The target is an Ariadne domain-containing protein from Ecdysozoa.

Target sequence: MDKKVEDLQQNSMTWHDAQFLRDAVDSLSKSRRTMMYTYVFAFYLKRNNHAEIFETNQRDLEMATEQLSGYLEQDMDEEDPKTLKQKIQDKCRYIEHRRKVLMNHCSEGNEQEIWEFSE

Starting minibinder: MSAIEKIEELDKKLDRGVFTKLAAQMIVAHPKSAAKKIEAFLAVNKELGGKDQEEFKKLLKEYVEEKLNQ

The two are predicted to dock like this:
């Protein structure tokens, strides 16, 4: 992503126009970090209705994260830059919301003692 | 300060919800597999470039020792 920012600067885009790409890379990195921690959690989680809901939310976040990654790898010539910027920023907001939902589910389940762990 | 309080502070500092706390609880739920679980969580933390690798390992071991001595 830093390379894409540099390419935009070489093509006369302003630094402000490129900052959303840096914010998006940060969002992607944070989401992927959260996802990796939850994979270990889910691996040792015994199946029950709450675990199935958690895994569904996990897949939703994973899908949204891959969609953002796809937008960031998209050829800048394929779509209007204003439209692509809006898609990226909307996806970042959605991802952060879903990331918080996932972490809150872990916390609430812990407080309610609904998680059962395997060996 | 107890191990669990230090773990809660680490989770807040790194914006990880209760991830470290849950890891600690998963580990003590089945003490015979504690080493395997600690290594699994450490491997993920290392892969993601975590700056807290030594602190993470230390706190998880400290918590396990506290719980096994109760």
């Amino acid at each position: 992503m830093d390379k894409k920012v540099e390419d935009l600067q070489q093509n006369s885009m302003t630094w402000h126009d490129a900052q959303f790409l840096r914010d998006a890379v940060d969002s992607l990195s944070k989401s992927r970090r959260t996802m990796m921690y939850t994979y270990v959690f889910a691996f040792y989680l015994k199946r029950n209705n709450h675990a199935e809901i958690f895994e569904t939310n996990q897949r939703d976040l994973e899908m949204a994260t891959e969609q953002l990654s796809g937008y960031l790898e998209q050829d800048m010539d394929e779509e209007d830059p204003k439209t692509l910027k809006q898609k990226i920023q909307d996806k970042c907001r959605y991802i952060e919301h879903r990331r918080k939902v996932l972490m809150n589910h872990c916390s609430e389940g812990n407080e309610q003692e609904i998680w059962e762990f395997s060996e | 300060m107890s191990a669990i309080e230090k773990i809660e502070e680490l989770d807040k500092k790194l914006d990880r919800g209760v991830f470290t706390k849950l890891a600690a609880q998963m580990i003590v739920a089945h003490p015979k597999s504690a080493a395997k679980k600690i290594e699994a969580f450490l491997a993920v933390n290392k892969e993601l470039g975590g700056k807290d690798q030594e602190e993470f390992k230390k706190l998880l071991k400290e918590y396990v020792e506290e719980k096994l001595n109760q």

All structures here are computed, and each change in binding reflects how a prediction model rated the interface, not a measurement.

The first mutant was Q25R, in the binder's second helix, where the glutamine had hydrogen-bonded to target N110. It was predicted to stabilize the complex and became the best design so far. The arginine lay against N110 without that bond, while binder F19 picked up target T34 and T38 and binder M26 slipped off target F41. The longer side chain may have let the helix settle more favorably.

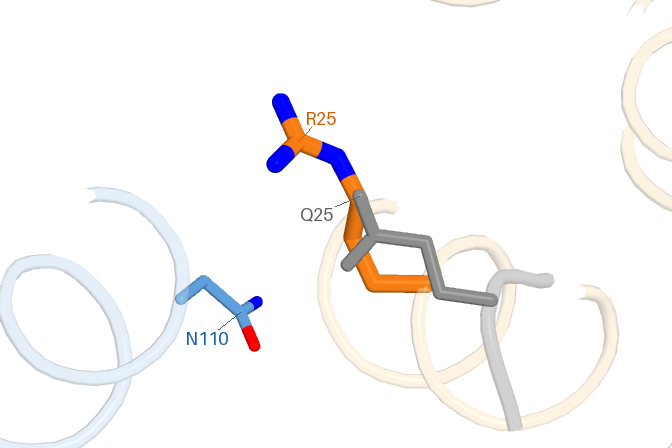
Q25R beside target N110, with the old side chain in gray, the new one in orange and target residues in blue. Each close-up shows one of several predicted models, with close polar atoms joined by dashes; the description keeps to bonds found in a majority of the models.

L48V shortened a leucine in the third helix that rested on target R33, M36 and Y37. The prediction was a more stable complex, so the valine was kept. It touched the same three residues, and binder M26 regained target F41. A more compact hydrophobic group probably covered this patch while leaving the rest of the binder room to seat itself.

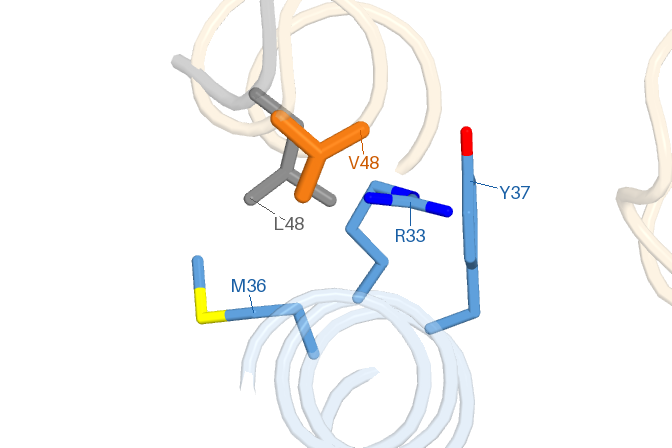
L48V with target R33, M36 and Y37.

Next came F41R, replacing a ring on the binder's third helix that sat against target V40. This was predicted to destabilize the complex severely, and the binder could no longer be placed with confidence. The likely cause was a charge in a nonpolar spot, where arginine would give up water without finding a partner.

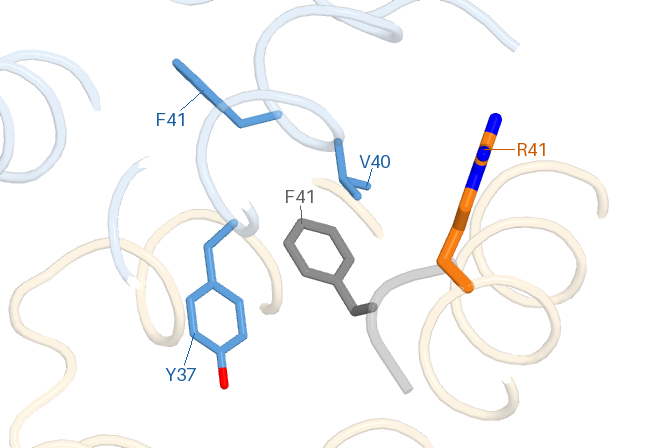
F41R laid onto the earlier design's pose, with target Y37, V40 and F41.

In the second helix, M26R changed a methionine nestled among target F41, Y44 and F117. A large destabilization was predicted, with no reliable binding arrangement. Methionine is flexible and nonpolar, well suited to the space between aromatic rings, and that space presumably could not accommodate arginine's charged tip.

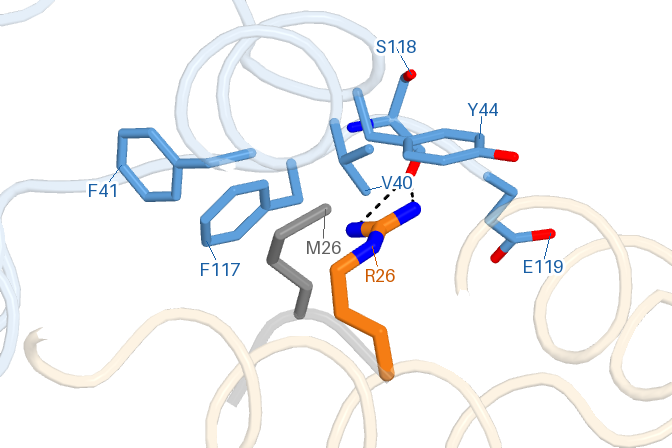
M26R among target V40, F41, Y44, F117, S118 and E119.

E39D trimmed one carbon from a third-helix glutamate that had no lasting contact with the target. Predicted stability was essentially unchanged, and the mutation was not carried forward. The aspartate made no steady contact either, so the target probably saw little difference.

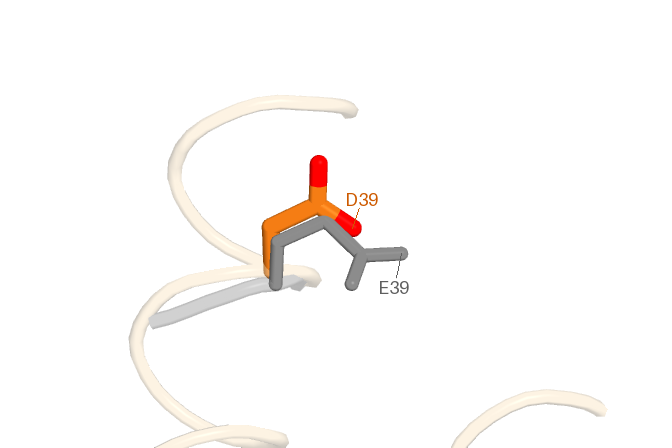
E39D, with no target residue close enough to be drawn.

K13N fell in the loop before the binder's second helix, at a lysine with no consistent partner on the target. It was predicted to stabilize the complex and joined Q25R and L48V. The asparagine only grazed target K30 and R33, but binder L14 now reached R33, and binder D15 and V18 reached target M103, although contacts with target T34 and F117 were lost elsewhere. Asparagine readily adopts turn conformations, so the benefit may have come from reshaping the loop.

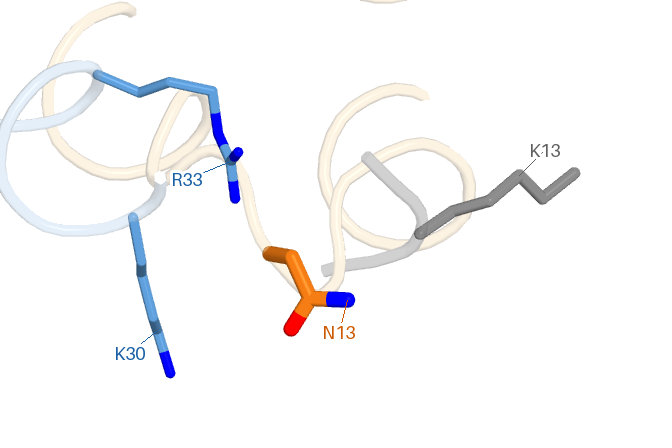
K13N near target K30 and R33, with the old binder laid onto the new pose.

One mutant combined R25L, K36V, F41L and V48K. By this stage binder R25 hydrogen-bonded to the backbone of target N110 and formed a salt bridge with target E113. On the binder's third helix, K36 touched target Y44, F41 touched target V40, and V48 covered target R33, M36 and Y37. Together the mutations were predicted to destabilize the complex greatly, leaving no trustworthy pose. Losing the salt bridge and putting a lysine beside R33 are both plausible causes, but neither was tested alone.

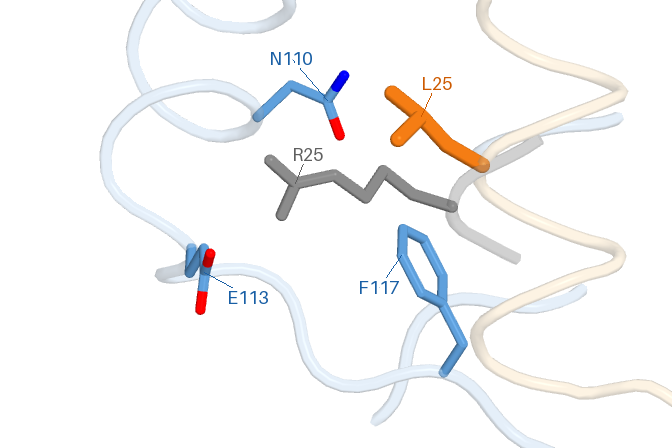
R25L laid onto the earlier design's pose, with target N110, E113 and F117.

R25P changed only that arginine, with its links to target N110 and E113. The complex was predicted to be far less stable, and the binder's position became uncertain. Proline cannot make those polar interactions and lacks the backbone NH that a helix needs, so it may also have distorted the helix carrying binder L22 and M26.

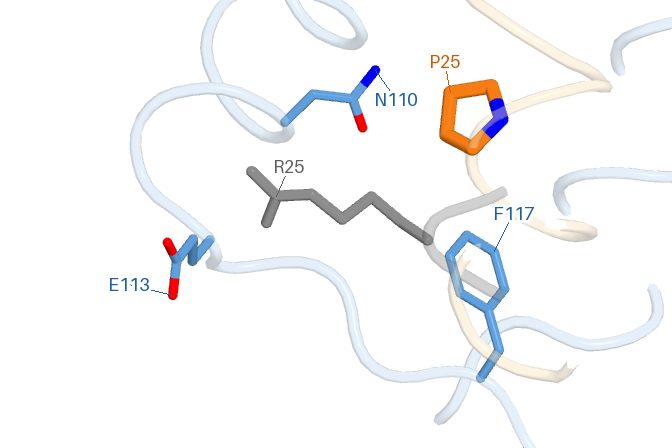
R25P with target N110, E113 and F117.

L14R and K37I were made together. The loop leucine had leaned on target R33, and the third-helix lysine had lain along target Y44 and hydrogen-bonded to the backbone of target S118. The pair was predicted to be strongly destabilizing. Binder R14 bonded to target N104 instead of touching R33, and I37 kept Y44 but lost the backbone bond. Either that loss or repulsion between R14 and R33 could have been responsible.

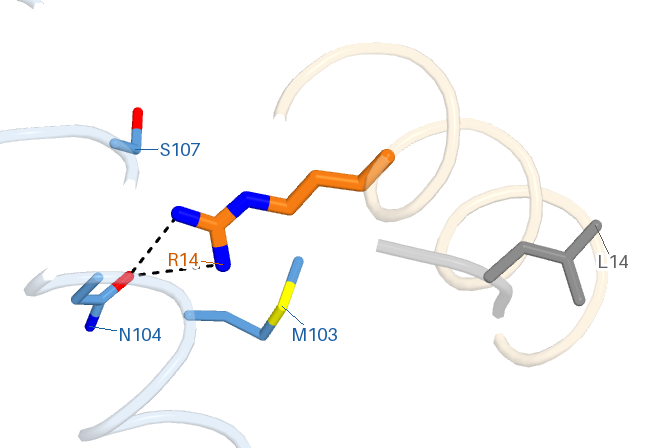
L14R near target M103, N104 and S107, with the old binder laid onto the new pose.

V48E put an acid in place of the valine lying across target R33, M36 and Y37. Predicted stability dropped sharply. The glutamate retained only R33, without forming a salt bridge, and binder R16 came off Y37. Despite the nearby arginine, this patch seems to call for a nonpolar side chain that can cover the methionine and tyrosine.

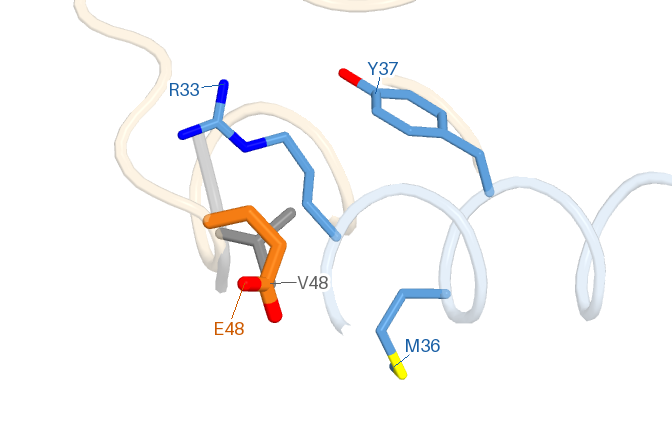
V48E with target R33, M36 and Y37.

With F41W, the binder ring next to target V40 was enlarged. This was predicted to destabilize the complex, though less than arginine had. The tryptophan reached target Y37 and F41 as well as V40, but binder K36 lost target Y44, A40 lost V40, and H30 stopped resting against target F117. The extra bulk may have wedged its neighbors away, so a side chain that touches more does not necessarily fit better.

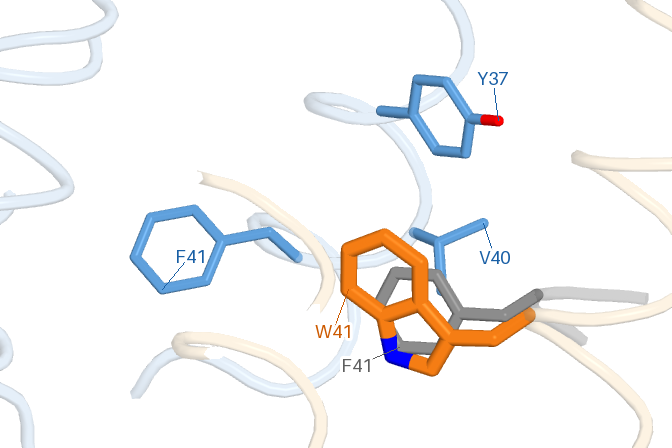
F41W against target Y37, V40 and F41.

K12D and L14D introduced two aspartates into the binder loop, where the lysine had no regular contact and the leucine touched target R33. The double mutant was predicted to stabilize the complex and became the best design so far. D14 merely brushed target M103, and D12 sat near the like charge of target E111, neither an obvious benefit. However, binder D15 now formed a salt bridge with target R33 rather than R99 and touched target Y37, and binder F19 reached target F41. The gain probably came from this repositioning, though it cannot be assigned to either mutation.

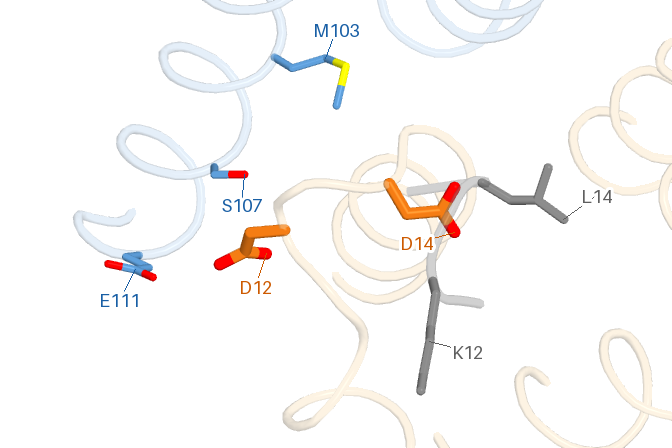
L14D and K12D near target M103, S107 and E111, with the old binder laid onto the new pose.

D12E, D15E, H30N and V44A followed as a set. Binder D12 lay near target E111, and D15 engaged target R33, T34 and Y37. Binder H30, in the loop after the second helix, bonded to the backbone of target F117 and lay along F117 to E119, while binder V44 covered target M36, Y37 and V40. The set was predicted to destabilize the complex substantially. E12 stayed near E111 and E15 added a salt bridge with target R99, but N30 kept only E119 and A44 lost V40. The losses at the two shortened side chains may have outweighed anything the glutamate added.

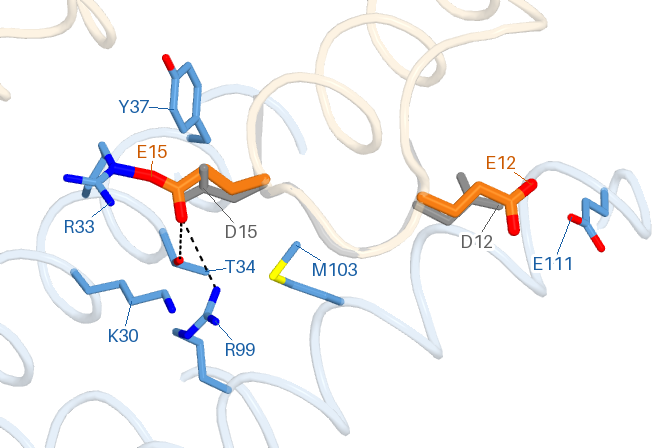
D15E and D12E with target K30, R33, T34, Y37, R99, M103 and E111.

R16E reversed the charge of a second-helix residue resting on target Y37. It made no appreciable difference to predicted stability, so the best design so far stayed as it was. The glutamate still touched Y37 and gained a salt bridge with target R33. Surface salt bridges often barely repay the cost of displacing water, which may have been the case here.

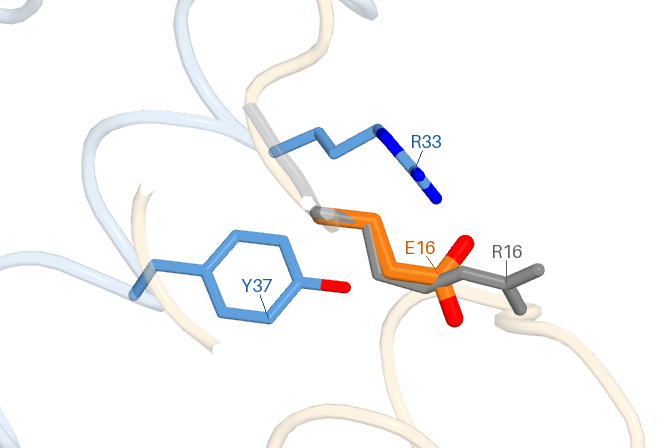
R16E with target R33 and Y37.

R16E was then combined with E8K, T20A and N45R. Binder E8 in the first helix and T20 in the second had no persistent target contacts, while R16 touched target Y37 and N45, in the third helix, hydrogen-bonded to it. This combination was predicted to stabilize the complex, and all four mutations were kept. K8 and A20 made no steady contacts, E16 stayed on Y37, and R45 only skimmed it. Elsewhere, binder D15, V18 and R25 gained packing against target R33, M103 and E113, respectively. Since R16E alone had been neutral, at least one other mutation presumably mattered, but the contacts do not reveal which.

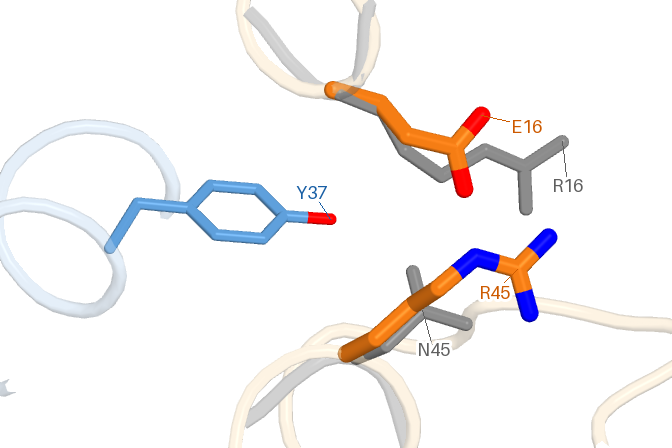
R16E and N45R around target Y37.

L22Y placed an aromatic ring in the middle of the second helix, where leucine fitted among target F41, C106, N110 and W115. The prediction was a less stable complex. The tyrosine touched target F41 and hydrogen-bonded to its backbone but gave up the other three residues, and binder M26 lost that same phenylalanine. The pocket was probably too small for tyrosine, and one hydrogen bond did not appear to make up for the poorer fit.

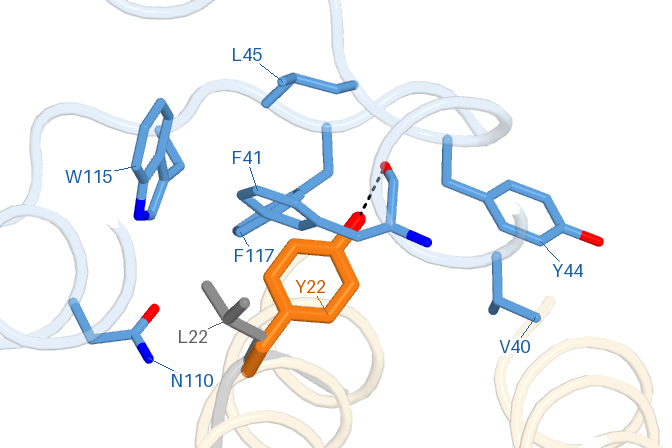
L22Y among target V40, F41, Y44, L45, N110, W115 and F117.

D12S removed the binder loop's negative charge near target E111. It was predicted to destabilize the complex. The serine found no steady partner, binder D15 lost its packing against target T34, and binder F19 lost target F41 and C106. The aspartate may have helped position the loop and the start of the second helix, a role worth more than relief from an apparent repulsion.

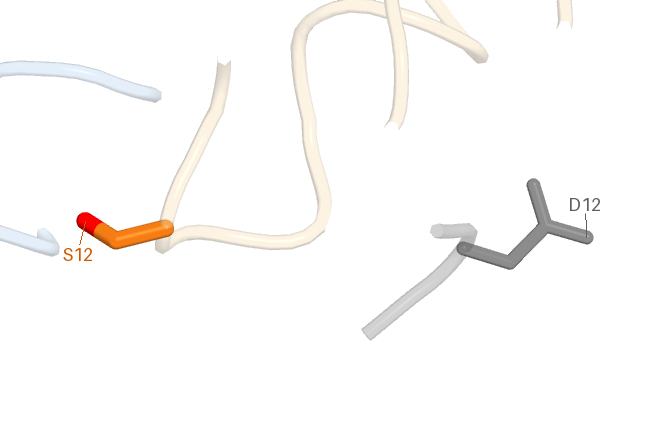
D12S, with the old binder laid onto the new pose and no target residue near enough to be drawn.

Another mutant carried D15Y, F19M, S33Q and A40G. Binder D15 had its salt bridge to target R33 and a hydrogen bond to target T34, and F19 lay among target Y37, T38, F41 and C106. Binder S33 only lightly touched target E119, as A40 did target V40 and Y44. A large loss of stability was predicted. Y15 spread over target R33, T34, Y37 and M103, with a hydrogen bond replacing the salt bridge, while M19 held only Y37. Q33 rested on E119, and G40 hardly reached V40. The lost charge pair, the missing ring at 19 and a helix-weakening glycine could each have contributed.

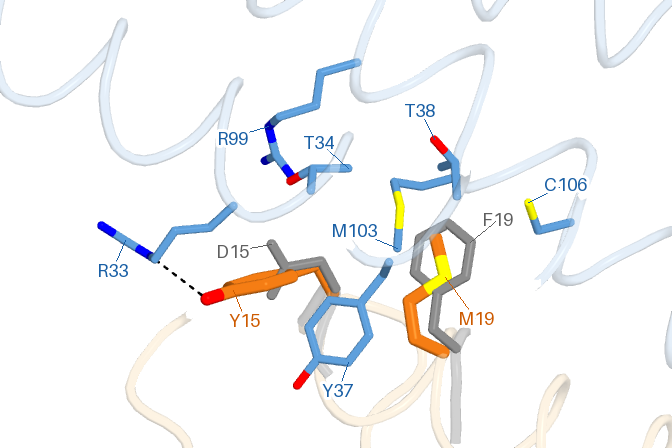
D15Y and F19M with target R33, T34, Y37, T38, R99, M103 and C106.

H30I replaced the loop histidine that hydrogen-bonded to target E119 and the backbone of target F117 while lying against S118 and E119. It was predicted to destabilize the complex heavily, and no dependable pose emerged. An isoleucine side chain can make neither bond, which suggests that the histidine anchored this end of the interface.

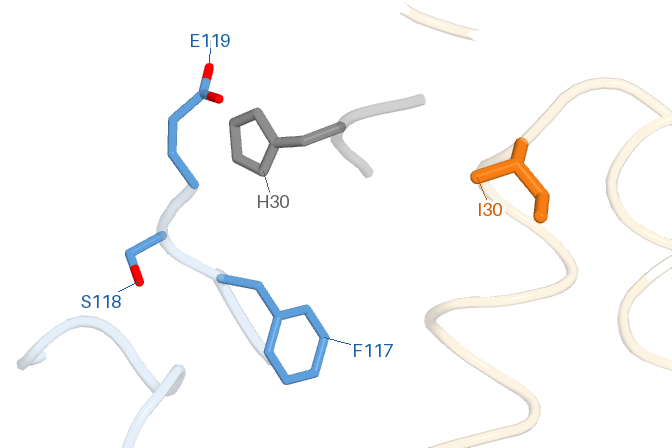
H30I laid onto the earlier design's pose, with target F117, S118 and E119.

The best design overall carried E8K, K12D, K13N, L14D, R16E, T20A, Q25R, N45R and L48V. It was predicted to form a far more stable complex than the starting binder, with a confidently modelled interface.

Final sequence: MSAIEKIKELDDNDDEGVFAKLAARMIVAHPKSAAKKIEAFLAVRKEVGGKDQEEFKKLLKEYVEEKLNQ

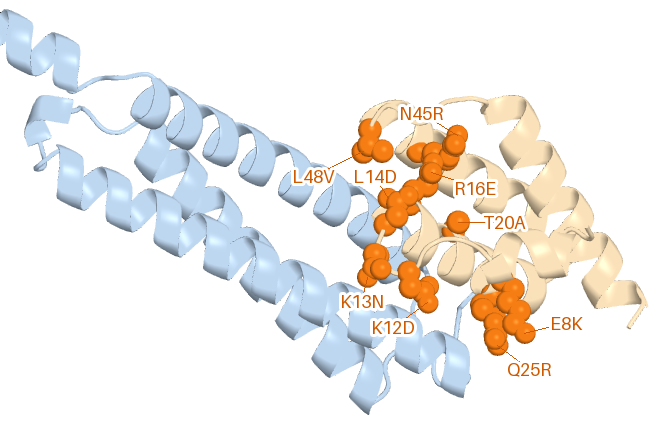
The whole final complex, with the target in pale blue, the binder in pale orange and the side chains that differ from the start as orange spheres.

Against this target, the predictions favored a closely fitted nonpolar core. On the binder's second helix, that meant phenylalanine at 19, leucine at 22 and methionine at 26, all gathered around target F41. On the third helix, it meant phenylalanine at 41 and valines at 44 and 48, covering the surface around target M36, Y37 and V40. Size mattered, since valine did better than leucine at 48, and larger side chains at 22 and 41 did worse.

Around that core, the favored binder residues were polar: D15 paired with target R33 and T34, R25 with target N110 and E113, and H30 and K37 with the target's tail from F117 to E119. The predictions also preferred aspartate, asparagine and aspartate at binder positions 12 to 14, apparently for how that loop placed its neighbors. They argued against charged residues at binder positions 26, 41 and 48, proline at 25, a nonpolar replacement for H30, and removing D12 merely because it sits near another acid.